# A minibinder against a DNA alkylation repair protein

The target is a DNA alkylation repair protein from an Acidobacteriota bacterium, or possibly one domain of it: MCFNLFDRTPHAWAKVTQWSSSKDEFVKRTAFALLWSLSVHDKRAGNEPFVQGLVLVERADDDERNFVKKAVNMALRAIGKRNRALNTAAVSVARRLAGSRNATARWVGKDALRETVGRSEETIKRPLTLSAMCCPSQTAPPTP

The starting design is a helical minibinder of 64 residues: MSIKEKIERVLDKFFEKLDKNADEDFTKKEIRALAYALEAFNEYIDGGDDAEELLELAEEIYQQ

Co-folded model of the target and the binder:
């Protein structure tokens, strides 16, 4: 037997979605443990199911139950390790979580950023002046 | 039987059930065993120290 069963069984992906919304701790942690396993083993899947997985991760970012939050964090990290596009998407989610009001979400996001940034070697450290993040709207008039 | 092969056997049992009937409910016992087996698998791949303990928990549930 080999783990290729994961990439031949679309029912596994359906269960990730179905179980991720459960209030039962074991059901919900199983959803994210499965997402984590698929992220590692399913080398043939395109990016779309993992982009959906990131939606589920973000939806569950405030679950403070130890085994749930660990599975959520590990799934986020595993998705971010698959390729450059998924890394970019996972970093975006992790940054939103790291800025969350919720302490569990902050932990999930900050831990994932530590791992995901180390994975993204193309991001060269550069001195950024500060307040680059401060304005979603440019206060300056349209320049010439 | 290696730890990897034991984990695979437990997981294969659950995927076999999934493949037969996607709508069939898993019992609380089955879901608990599945959670431990998936976590054992993930620890084994990540090089963590807990894979054997998690597999043992899954197998204990399966034997009950």
């Amino acid at each position: 037997m080999c783990f290729n069963l994961f990439d031949r069984t679309p029912h596994a992906w359906a269960k990730v979605t179905q179980w991720s919304s459960s209030k039962d701790e074991f059901v919900k942690r199983t959803a994210f443990a499965l997402l984590w396993s698929l992220s590692v083993h399913d080398k043939r899947a395109g990016n779309e199911p993992f982009v959906q997985g990131l939606v589920l991760v973000e939806r569950a970012d405030d679950d403070e139950r130890n085994f749930v939050k660990k599975a959520v964090n590990m799934a986020l990290r595993a998705i971010g390790k698959r390729n450059r596009a998924l890394n970019t998407a996972a970093v975006s989610v992790a940054r939103r979580l790291a800025g969350s009001r919720n302490a569990t979400a902050r932990w999930v996001g900050k831990d994932a950023l530590r791992e995901t940034v180390g994975r993204s070697e193309e991001t060269i450290k550069r001195p950024l002046t500060l307040s680059a993040m401060c304005c979603p709207s440019q206060t300056a008039p349209p320049t010439p | 039987m290696s730890i990897k092969e034991k984990i695979e056997r437990v997981l294969d049992k659950f995927f076999e059930k999934l493949d037969k009937n996607a709508d069939e409910d898993f019992t609380k016992k089955e879901i608990r065993a599945l959670a431990y087996a998936l976590e054992a698998f993930n620890e084994y791949i990540d090089g963590g120290d807990d894979a054997e303990e998690l597999l043992e928990l899954a197998e204990e549930i399966y034997q009950q």

The site is a largely helical surface, with target W19, F26, A33, L34 and W36 offering nonpolar contacts beside the charged R29. The binder lays helix 2 along this surface, while helix 1 meets the target's N-terminal loop around F3 and reaches target H11. All structures and binding outcomes here are computed, not measured.

1. The variant changes E to Y at position 8, D to E at position 12 and F to L at position 26. Binder E8 lies against target F3, D12 against target M1 and L5, and binder F26 against target K15 and W19. Computed binding drops sharply, and the model cannot place the binder reliably. Losing the ring beside target W19 may matter, though the three effects cannot be separated.

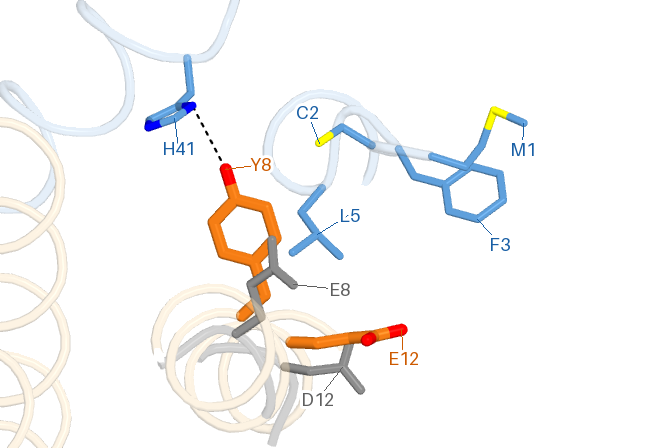
E to Y at position 8 and D to E at position 12 near target M1, F3 and L5, with old side chains gray, new ones orange and target residues blue. Here and below, any dashes link polar atoms that lie close in one sampled model; some don't hold up in repeat predictions, and the text doesn't count them.

2. Here we change D to F at position 12, A to S at position 35 and L to N at position 38. Binder D12 touches target M1 and L5, A35 grazes target F26, R29 and T30, and L38 nestles among target F6, A33 and L34. By the model, this variant is far less likely to bind than the start. No dependable pose emerges, and a polar amide in the leucine's greasy niche is a plausible cause.

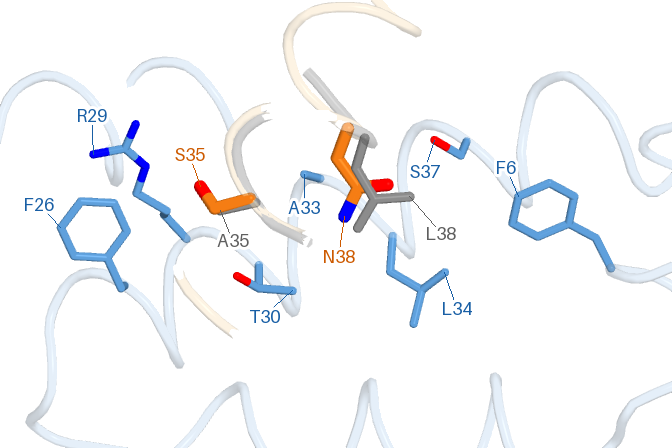
L to N at position 38 and A to S at position 35, overlaid on the earlier pose near target F26, A33 and L34.

3. This variant combines R to D at position 32, Y to D at position 36 and L to N at position 38. Binder R32 and Y36 both contact target F26, while L38 meets target F6, A33 and L34. Computed binding falls a long way, leaving the pose uncertain. Short polar side chains probably cover these nonpolar surfaces poorly.

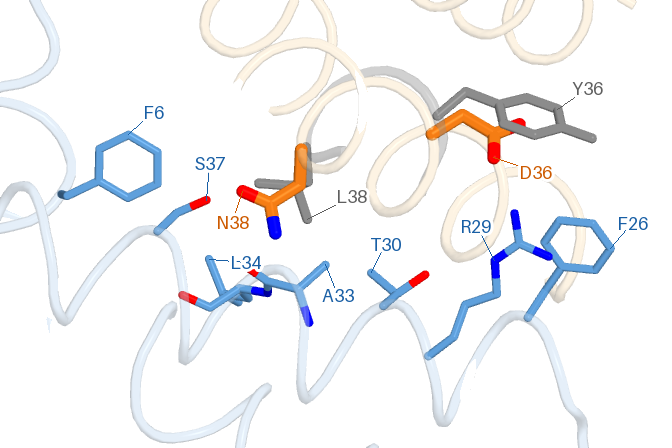
L to N at position 38 and Y to D at position 36, overlaid on the earlier pose near target F6, F26 and L34.

4. The substitutions are E to A at position 24, in a loop that skims target K15, and Y to K at position 36, where the ring rests on target F26. The model makes binding much less likely and settles on no clear arrangement. I suspect the lost aromatic contact, although the loop change could contribute.

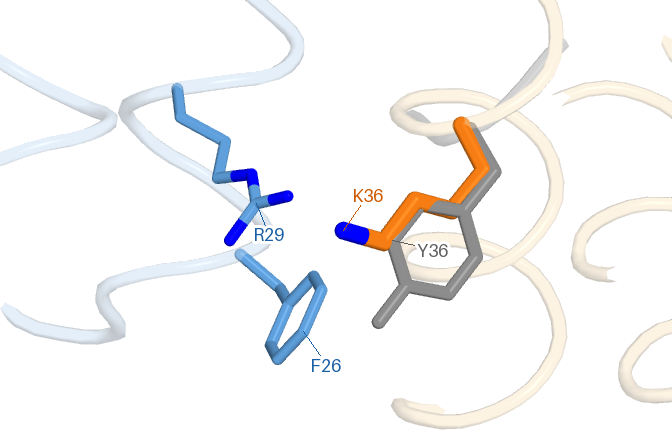
Y to K at position 36, overlaid on the earlier pose beside target F26 and R29.

5. We change L to K at position 11, E to V at position 24 and E to N at position 39. Binder L11 touches target F3, E24 brushes target K15, and E39 forms a salt bridge with target R29. Computed binding goes down steeply. With no trustworthy pose, I can only infer a cost from putting a charge beside a phenyl ring or from giving up the ion pair.

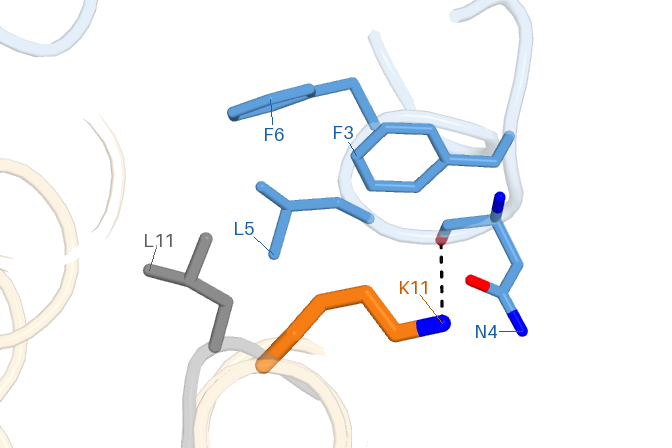
L to K at position 11, with target F3, L5 and F6.

6. This variant pairs E to Y at position 8, which contacts target F3, with A to L at position 35, which lightly meets target F26, R29 and T30. It is less likely to bind, by the model, and its placement is unresolved. Leucine may crowd a space suited to alanine, but the tyrosine, also present in variant 1, could be responsible.

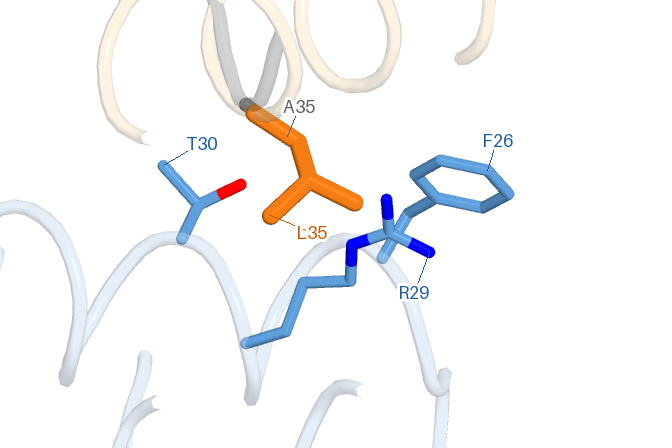
A to L at position 35, overlaid on the earlier pose near target F26, R29 and T30.

7. Two neighbours change: F to Q at position 41 and N to M at position 42. Binder F41 contacts target F3, S37 and H41, while N42 touches target W36 and hydrogen bonds to target S37 and the A33 backbone. Computed binding goes up, making this the best design so far, and both substitutions carry forward. Q41 now lies against target W36 and H41, and M42 against target A33 and W36. Binder I45 also reaches target W36, and binder F14 reaches target W19. Fuller coverage of the W36 ring may outweigh the lost hydrogen bonds.

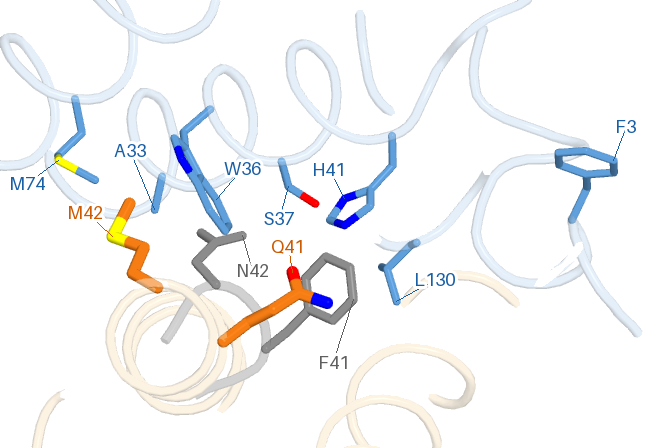
F to Q at position 41 and N to M at position 42, with target A33, W36, S37 and H41.

8. The substitutions are L to I at position 18, D to Y at position 50 and E to Y at position 53. Binder L18 touches target H11, A12 and K15, with a backbone hydrogen bond to H11; the other two, on helix 3, have no lasting contact. The model finds binding more likely, so all three are kept. I18 stays against target H11 and A12, Y50 skims the target's tail around C135, and Y53 meets target P141, while binder F14 leaves target W19. The tyrosines may add useful surface, but no single substitution can take the credit.

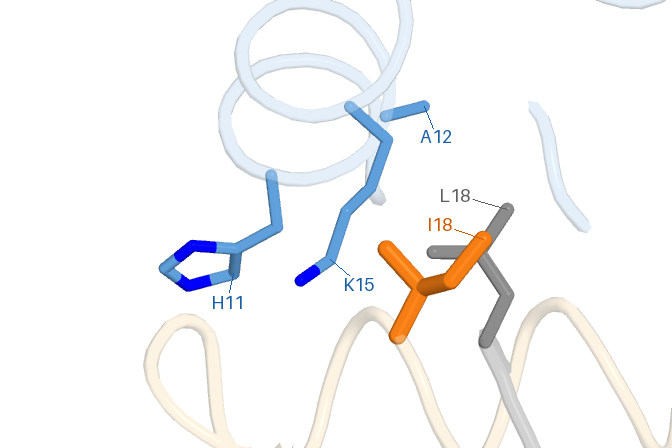
L to I at position 18, with target H11, A12 and K15.

9. We change N to G at position 21, a loop residue with no regular target partner, and D to V at position 46, which touches target T129. Computed binding rises, and this becomes the best design so far. V46 keeps that contact, G21 just reaches target H11, and binder A22 loses its contact with H11. A small nonpolar residue may suit target T129 better than a carboxylate, or glycine may ease the turn; the contacts do not settle it.

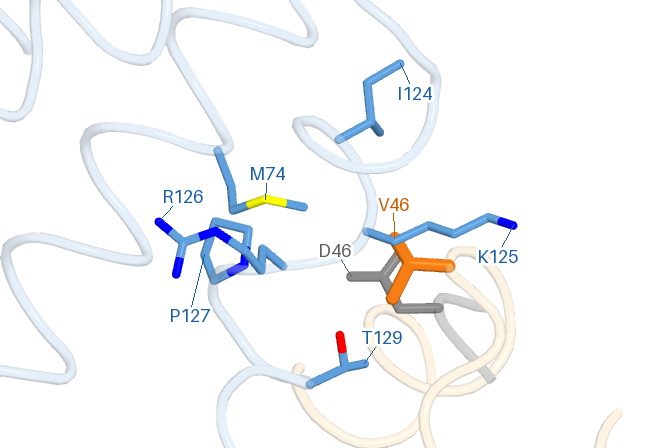
D to V at position 46, with target K125, P127 and T129.

10. This variant has F to D at position 15 and E to Q at position 39. In the best design so far, F15 leans on target R8 and L34, and E39 pairs with target R29. Binding becomes far less likely, by the model. D15 contacts target N4 and L5 instead, hydrogen bonding to the L5 backbone, and Q39 holds target R29 by a hydrogen bond. These polar contacts seem poor compensation for a hydrophobic anchor and a salt bridge.

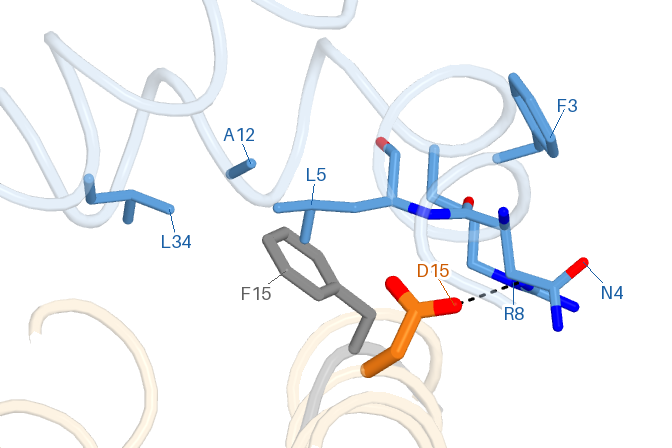
F to D at position 15, with target N4, L5, R8 and L34.

11. Here the changes are I to T at position 18, which touches target H11 and A12, and Y to Q at position 50, which now hydrogen bonds to the backbone of target C135. Computed binding goes down. T18 retains only target H11, Q50 has no steady partner, and binder F15 leaves target L34. New contacts from binder D12 to target L5, and from binder F14 to target A12 and W19, apparently do not cover those losses.

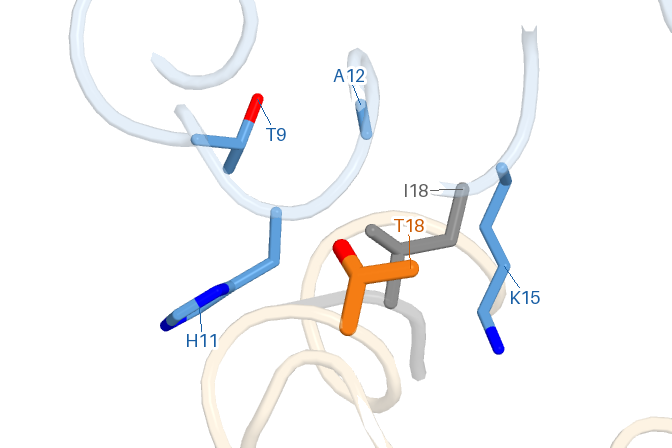
I to T at position 18, with target H11, A12 and K15.

12. We change E to D at position 43, V to N at position 46 and L to Y at position 54. Binder E43 grazes target T129, V46 sits against it, and L54 has no consistent target contact. By the model, the variant is less likely to bind. Yet D43 meets target T129, N46 touches target P127 and hydrogen bonds to the L128 backbone, and Y54 reaches target S131. These contacts do not explain the decline, though removing water from the new amide may carry a cost.

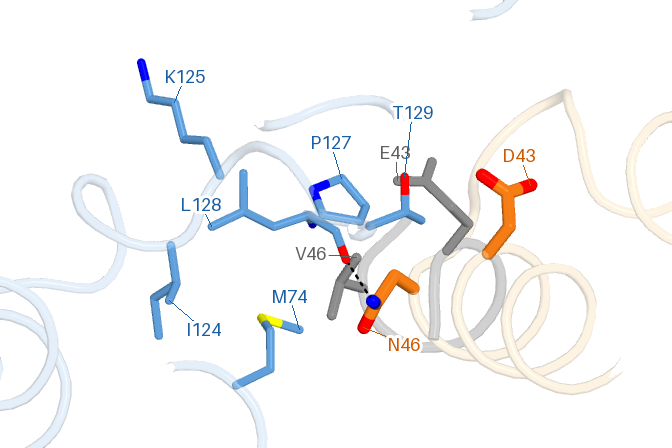
V to N at position 46 and E to D at position 43, with target P127, L128 and T129.

13. The variant carries L to M at position 11, E to N at position 16 and R to L at position 32. Binder L11 contacts target F3, R32 contacts target F26, and E16 has no steady target partner. There is a large fall in computed binding. M11 loses target F3, L32 still meets target F26, and N16 remains unengaged. The lost contact may matter, as may asparagine's low helix propensity.

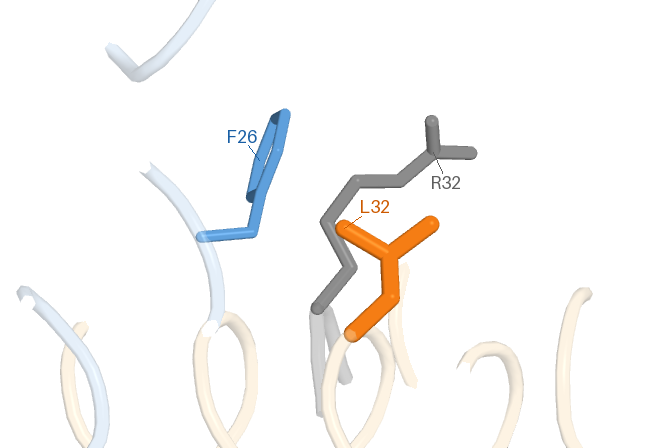
R to L at position 32, beside target F26.

14. The substitutions are Y to W at position 36, which rests on target F26, and E to N at position 43, which skims target T129. The model rates binding much less likely. Neither new residue holds a contact, and binder I45 comes away from target W36. Perhaps the larger indole fits poorly and shifts helix 2, although position 43 could share the blame.

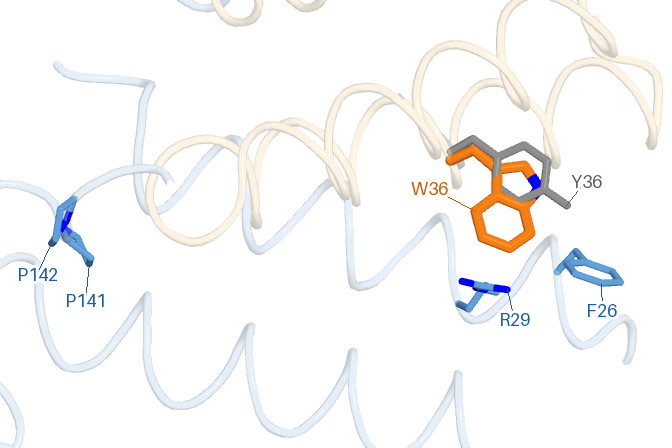
Y to W at position 36, with target F26, R29 and P141.

15. We change L to V at position 38, which contacts target A33 and L34, and V to T at position 46, which contacts target T129. Computed binding plunges, and no reliable complex emerges. Valine is shorter than leucine and less comfortable in a helix, so it may underfill this niche; threonine also adds polarity at position 46.

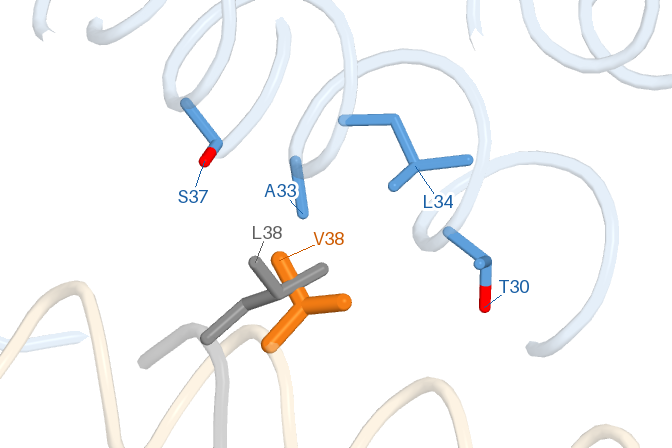
L to V at position 38, with target T30, A33, L34 and S37.

16. This variant combines F to Q at position 26, V to W at position 46 and Y to Q at position 53. Binder F26 lies against target K15 and W19, V46 touches target T129, and Y53 no longer has a stable contact. It is less likely to bind, by the model, than the best design so far. Q26 hydrogen bonds to target K15 and still touches W19, W46 spreads over target W36, M74, R77, A78 and K81, and Q53 stays unengaged. Binder A22 regains target H11, while I18 loses target A12. The bulky tryptophan may disturb the fit, or the phenyl ring at position 26 may be missed.

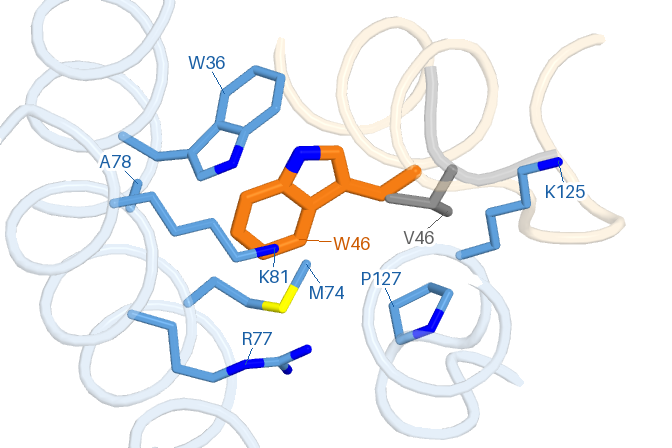
V to W at position 46, with target W36, M74, R77 and K81.

The best design overall is variant 9, which accumulates the substitutions of variants 7, 8 and 9 and is far more likely to bind than the start, by the model: MSIKEKIERVLDKFFEKIDKGADEDFTKKEIRALAYALEAQMEYIVGGDYAEYLLELAEEIYQQ

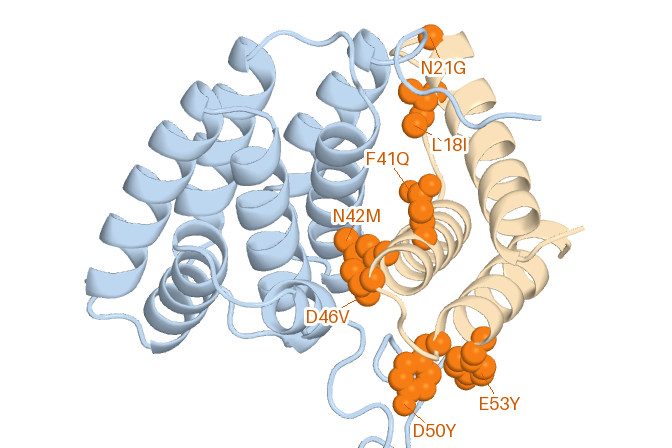
The final complex, with the target pale blue, the binder pale orange and side chains that differ from the start as orange spheres.

The final interface is confidently predicted, but substitutions always came in groups, so preferences at single positions remain inferences. The predictions favor a hydrophobic centre: binder L11 against target F3, F15 against target R8 and L34, and L38 against target A33 and L34. Binder F26, I31 and L34 gather around target W19. Target F26 appears to want a tyrosine at binder position 36 with a small residue at 35, and target R29 an acidic partner at 39.

Further along helix 2, the predictions favor glutamine at 41 together with methionine at 42, which join binder I45 around target W36; in the final design, Q41 also hydrogen bonds to target S37. At the edges, the favored combination has isoleucine at 18, glycine at 21, a compact valine at 46 and tyrosines at 50 and 53. The predictions argue against charges at 11, 15 or 36, a shorter or polar residue at 38, and loss of the salt bridge at 39. Extra contacts alone are a poor guide, since variants that gain hydrogen bonds or touch more of the target can still lose computed binding.